# Fitting a nanobody to a coral caspase recruitment domain

A loop of exposed backbone, oily side chains and charged helices poses a mixed chemical problem: a binder must cover nonpolar surface without stranding polar groups away from water. This site belongs to a caspase recruitment domain-containing protein from stony corals (Scleractinia).

Target sequence: MDREERDLISENITQLVEDVIPVDMLPYLPCLTKSDKEKIKCEETNHGSMRAAQELIDRLFRRRNSFRQFIEALCETGCRHLAEQLCPLQFHEGNEQENVIRDERDDRTQGMIVADFSTQIALDDVNQA

Starting nanobody: QVQLQESGGGLVQPGGSLRLSCIASGRTDDLNAMGWFRQVPGKERTFVSGINLFISTTYYVNSVKGRFTISRDRAKNTVYLQMNSLKPEDTAVYYCAAGDIVTKETYWGQGTQVTVSS

All structures and binding outcomes here are computed predictions, not laboratory measurements. Residues are numbered sequentially along each chain, not by an antibody scheme. Each variant is made from, and compared with, the template, meaning the best design so far. Substitutions are always in the nanobody.

## The target's Cys87–Gln90 stretch

In CDR1, Asn32 hydrogen-bonds to the backbone of the target's Pro88. Is Asn32Tyr predicted to compromise recognition? Yes, severely. No reliable binding arrangement emerges, perhaps because the larger ring does not fit these surroundings.

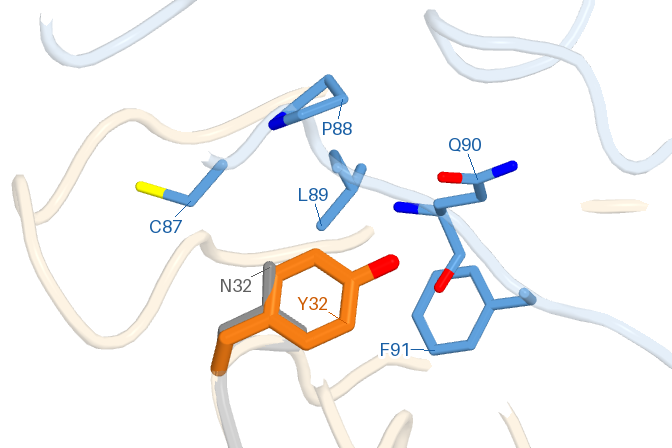
Asn32Tyr on the template's pose near target residues Cys87 to Phe91, with the old side chain gray, the new one orange and the target blue. Throughout, dashed lines are the polar contacts of just the one model drawn; only those that persist from model to model count as bonds in the text.

Asn52 in CDR2 hydrogen-bonds to the target's Cys87 backbone, while Gly99 in CDR3 grazes its Gln90 and Phe91. Is Asn32Tyr/Asn52His/Gly99Ser expected to bind worse? No, better, and it becomes the template. The nanobody shifts, and Tyr32 rests on the target's Cys87 and bonds to the Pro88 and Gln90 backbone. His52 keeps the old hydrogen bond and adds packing on Cys87 and Leu89, while Ser99 bonds to the Gln90 backbone. The binder's Ile101 loses contact with Phe67. Tyrosine apparently needs one or both accompanying substitutions.

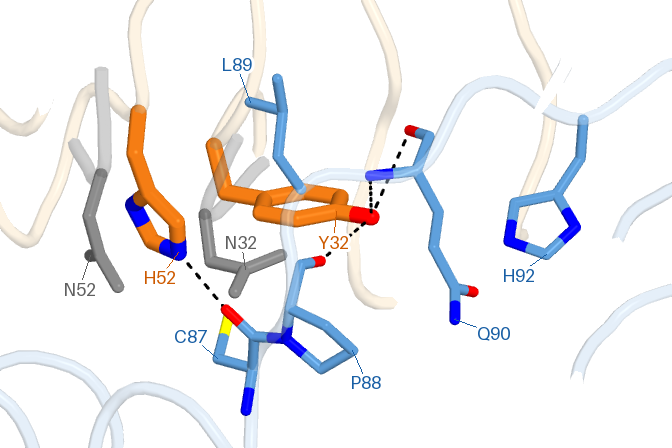
Asn32Tyr and Asn52His beside the target's Cys87 to Gln90 and His92.

## Around the target's Leu89 and Phe91

Gly50 and Ile51 in CDR2 only brush the target's Leu89. How would you categorise the predicted effect of Gly50Asp/Ile51Met? Strongly affinity-reducing. The complex cannot be modelled with confidence. A carboxylate beside leucine may be costly to bury, though the methionine could also contribute.

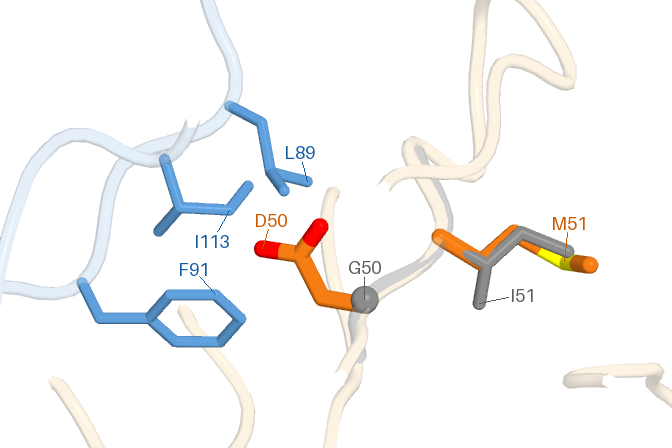
Gly50Asp/Ile51Met on the template's pose, near the target's Leu89, Phe91 and Ile113.

Tyr32 holds the target's Cys87, Pro88 and Gln90, Ala33 sits against its Leu89 and Phe91, and Ile101 meets its Cys87. Is Tyr32Asn/Ala33Leu/Ile101His worth pursuing for binding? No, it is predicted to bind far worse, with no dependable pose. Leucine may crowd the space alanine fills, but the lost tyrosine and the more polar histidine are also suspects.

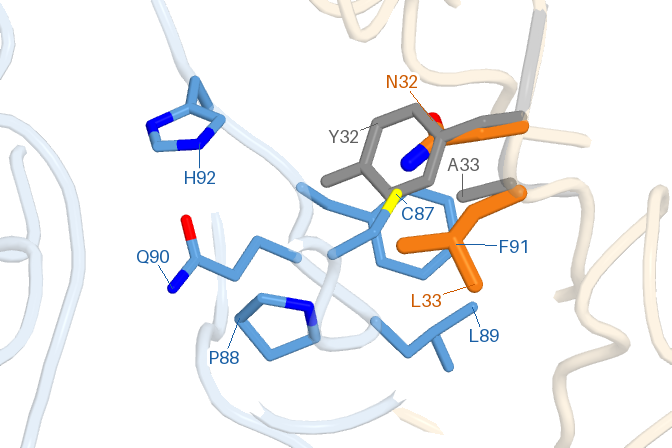
Tyr32Asn and Ala33Leu on the template's pose, along the target's Cys87 to His92.

Thr106 in CDR3 lies against the target's Phe91 and His92 and hydrogen-bonds to the His92 backbone. Does Thr106Phe compromise modelled recognition? Yes, greatly, and the nanobody's placement becomes uncertain. Phenylalanine adds bulk and removes a hydroxyl, and either could disturb a close fit against backbone.

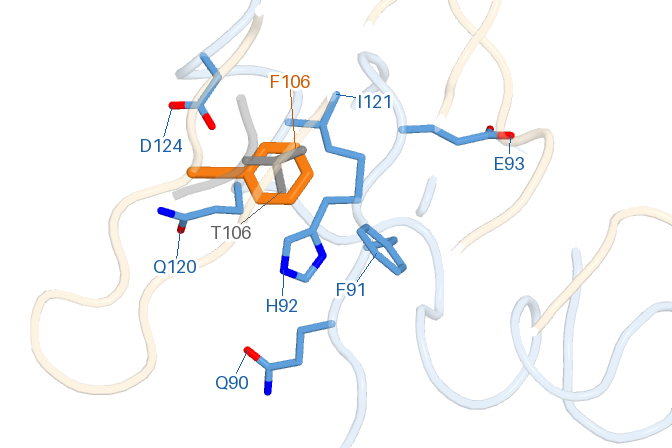
Thr106Phe with nearby target residues, including Gln90 to Glu93.

Gly35 in CDR1 lightly touches the target's Phe91, and Tyr59 in CDR2 leans on its Leu89. Is Gly35Lys/Tyr59His going to bind worse in the prediction? Yes, far worse. No trustworthy arrangement is found. Lysine may force length and charge into a tight nonpolar spot, and histidine may cover leucine less well; their effects cannot be separated.

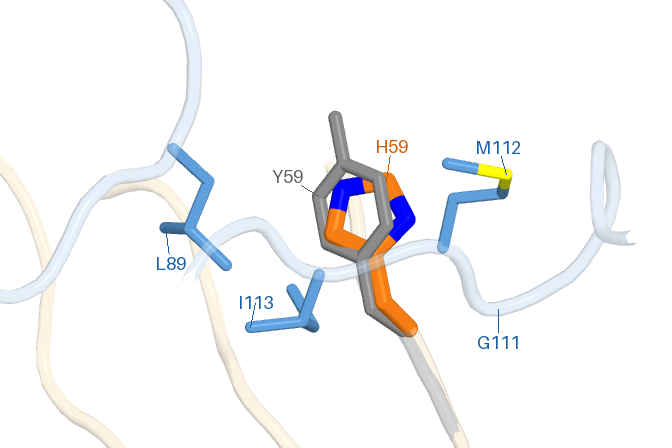
Tyr59His on the template's pose, near the target's Leu89 and Gly111 to Ile113.

## Along the target's loop backbone

Tyr32 packs on the target's Cys87 and bonds to its Pro88 and Gln90 backbone, whereas Glu105 in CDR3 has no consistent partner. Which category is expected for Tyr32Trp/Glu105Asn? Affinity-reducing, by a wide margin. Trp32 packs on Cys87 and Pro88 but makes neither hydrogen bond, and Asn105 meets the target's Glu96. The nanobody moves, gaining some contacts while Ala33 leaves the target's Leu89 and Ile55 leaves its Glu84. The missing backbone bonds are a plausible cause, although the second substitution may matter.

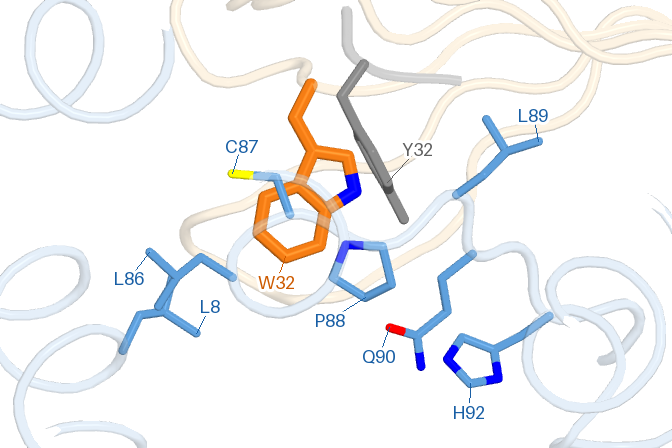
Tyr32Trp with nearby target residues, including Cys87 to Gln90 and His92.

The template's Tyr32 offers that same stretch both a ring and a hydroxyl. Is Tyr32Arg worth pursuing? No, predicted binding is much weaker, with no well-defined complex. Arginine can donate hydrogen bonds, but its flexible, charged side chain probably cannot reproduce tyrosine's geometry.

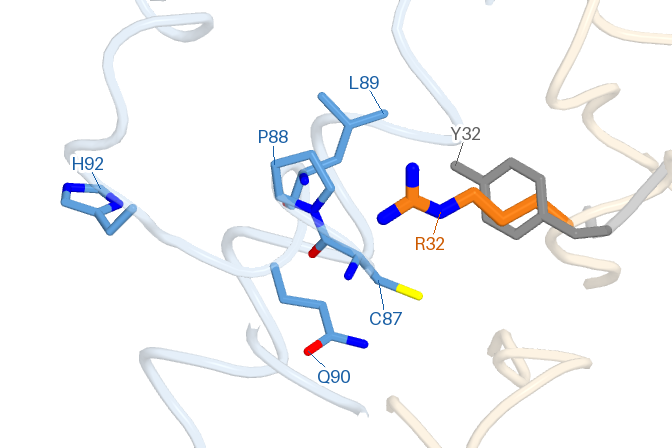
Tyr32Arg beside the target's Cys87 to Gln90 and His92.

Thr106 contacts the target's Phe91 and His92, including the His92 backbone. Is Thr106His expected to compromise recognition? Yes, badly, again leaving the pose uncertain. Since a polar ring fares as poorly as a nonpolar one, size or shape seems to be the constraint.

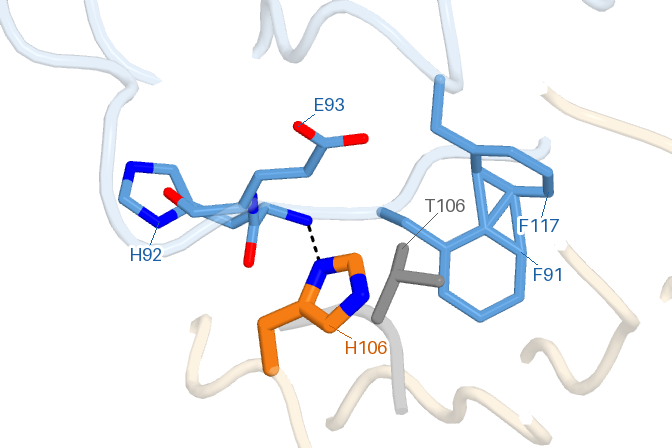
Thr106His near the target's Phe91, His92, Glu93 and Phe117.

His52 bonds to the target's Cys87 backbone and packs against Cys87 and Leu89. Is His52Lys predicted to bind worse? Yes, far worse, with no convincing placement. This spot may suit a compact, uncharged hydrogen-bonding group, which both histidine and the original asparagine can supply.

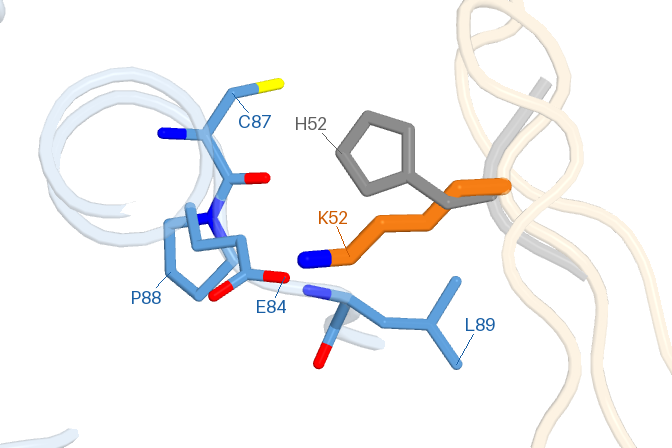
His52Lys on the template's pose, near the target's Glu84 and Cys87 to Leu89.

## The target's helices and adjoining loop

In CDR2, Phe54 lies across the target's Phe67, Arg68, Ile71 and Cys87, while Thr57 just reaches its Arg80 and Glu84. How would you categorise Phe54Trp/Thr57Ser in the model? Affinity-enhancing, so it becomes the template. Trp54 covers the same residues with a broader ring, and Ser57 hydrogen-bonds to both Arg80 and Glu84. As the pose adjusts, the binder's Trp108 gains a bond to the target's His92 backbone, and its Arg72 moves away from the like-charged Arg68. Any of these changes could contribute.

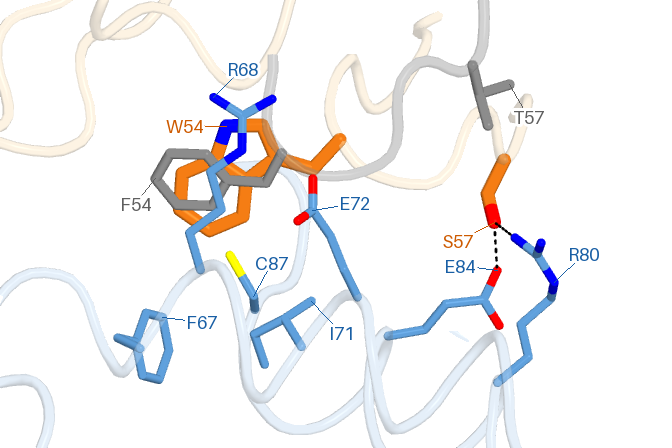
Phe54Trp/Thr57Ser with target residues including Phe67, Arg68, Ile71, Arg80 and Glu84.

Met34 in CDR1 and Gly50 and Thr58 in CDR2 skim the target's Phe91, Leu89 and Asn127, respectively. Is Met34Lys/Gly50Leu/Thr58Ile worth pursuing for binding? No, it is expected to bind worse. Leu50 reaches the target's Phe91 and Phe117, but Lys34 and Ile58 find no lasting partners. The nanobody shifts, and Thr106 and Trp108 both lose their bonds to the His92 backbone, which may outweigh the added packing. Lysine at a position that normally points into the nanobody's core could also hurt.

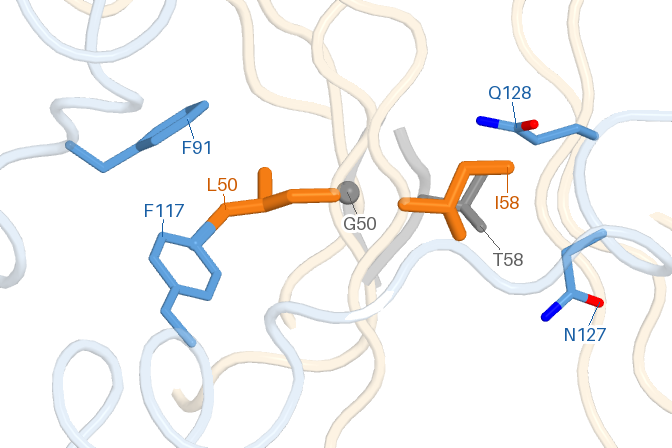
Gly50Leu and Thr58Ile, with the template laid onto the variant's pose, near the target's Phe91, Phe117, Asn127 and Gln128.

His52 packs on the target's Cys87 and bonds to its backbone, Ser57 bonds to Arg80 and Glu84, and Ser99 to the Gln90 backbone. Does restoring the original residues with His52Asn/Ser57Thr/Ser99Gly compromise predicted recognition? Yes, sharply. Asn52 keeps only the backbone bond, Thr57 bonds only to Arg80, and Gly99 loses its hold on Gln90. In the shifted pose, Trp54 leaves Cys87 and Trp108 loses its His92 bond. As in the first variant, Tyr32 is without His52 and Ser99, which supports the idea that it depends on at least one of them.

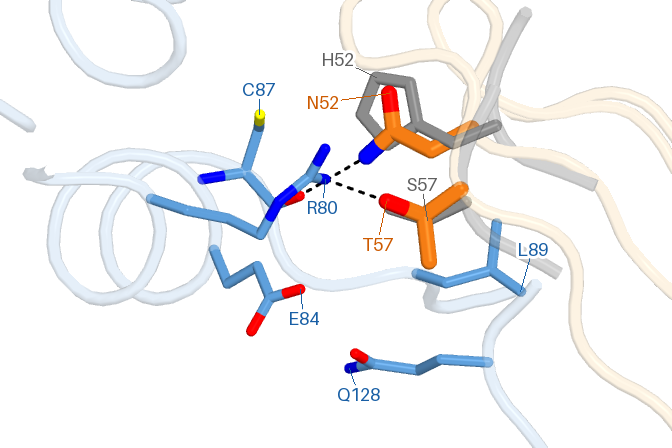
His52Asn and Ser57Thr with target residues including Arg80, Glu84, Cys87 and Leu89.

Tyr32 and Ser99 both bond to the target's Gln90 backbone, and the tyrosine also engages Cys87 and Pro88. Is Tyr32Asp/Ser99Thr expected to bind worse? Yes, much worse. The nanobody moves, leaving Asp32 scarcely touching Cys87 and Pro88, and Thr99 only brushing Phe91. Aspartate is probably too short to replace tyrosine, and threonine's extra methyl may misdirect its hydroxyl, but neither is tested alone.

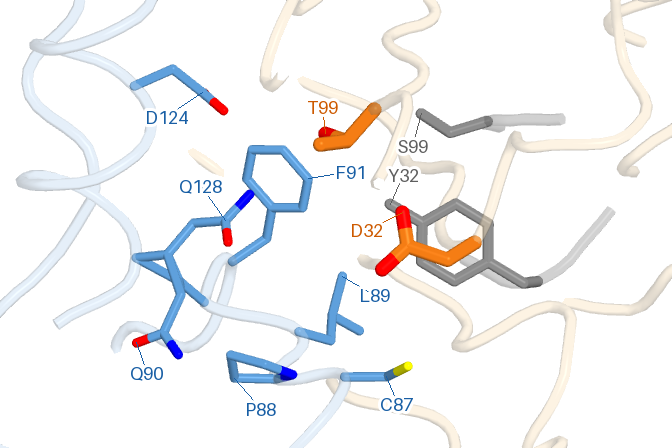
Tyr32Asp/Ser99Thr with target residues including Cys87 to Phe91.

Ile101 in CDR3 now makes only glancing contact with the target's Glu5 and Cys87. Which category does the prediction give Ile101Phe? Affinity-enhancing, and it becomes the template. With a shift in pose, Phe101 packs on Glu5, Phe67 and Cys87. Its longer, flat side chain probably fills space that isoleucine leaves open, recovering the Phe67 contact lost earlier.

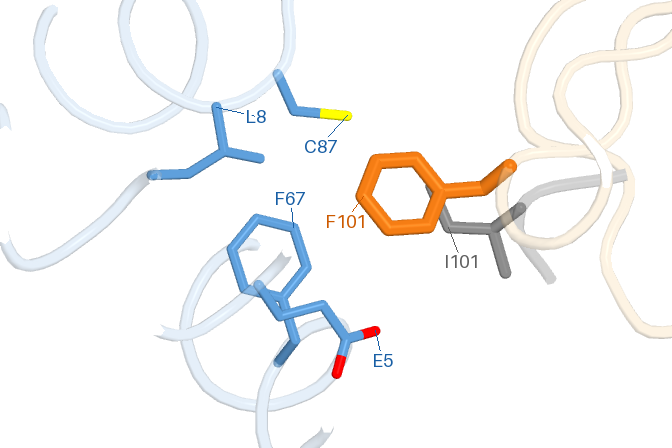
Ile101Phe among the target's Glu5, Leu8, Phe67 and Cys87.

## What this target wants

The best design overall carries Asn32Tyr/Asn52His/Phe54Trp/Thr57Ser/Gly99Ser/Ile101Phe. It is predicted to bind far better than the starting nanobody, with a confidently modelled interface.

Final nanobody: QVQLQESGGGLVQPGGSLRLSCIASGRTDDLYAMGWFRQVPGKERTFVSGIHLWISSTYYVNSVKGRFTISRDRAKNTVYLQMNSLKPEDTAVYYCAASDFVTKETYWGQGTQVTVSS

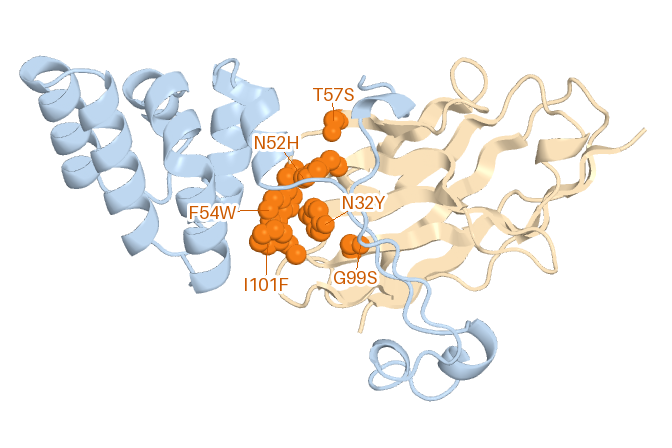
The final complex, with the target pale blue, the nanobody pale orange and side chains that differ from the start as orange spheres.

The predictions favor well-placed hydrogen bonds to the target's loop backbone: the binder's His52 to Cys87, Tyr32 and Ser99 to Gln90, and Thr106 and Trp108 to His92. Treat Tyr32, His52 and Ser99 as a set, since the tyrosine fares poorly without the other two.

They also favor aromatic cover over the target's Phe67 and Cys87, supplied by Phe101 and Trp54, with Ile55 against the neighbouring helices. Ala33, Phe37 and Ala97 surround the target's Phe91, and Tyr59 covers its Leu89. Salt bridges join the binder's Arg45 to Glu93 and Lys104 to Glu4, though neither is tested. Ser57 arrives together with Trp54, but its hydrogen bonds do not feature in the final interface, so its role is less certain.

The predictions argue against rings at binder position 106, lysine at 52 and replacing Tyr32 once its partners are present. More tentatively, because these changes come in combinations, they discourage bulk or charge at 33, 34, 35 and 50, near the target's Leu89 and Phe91. Extra packing appears most useful when the hydrogen bonds along the loop survive.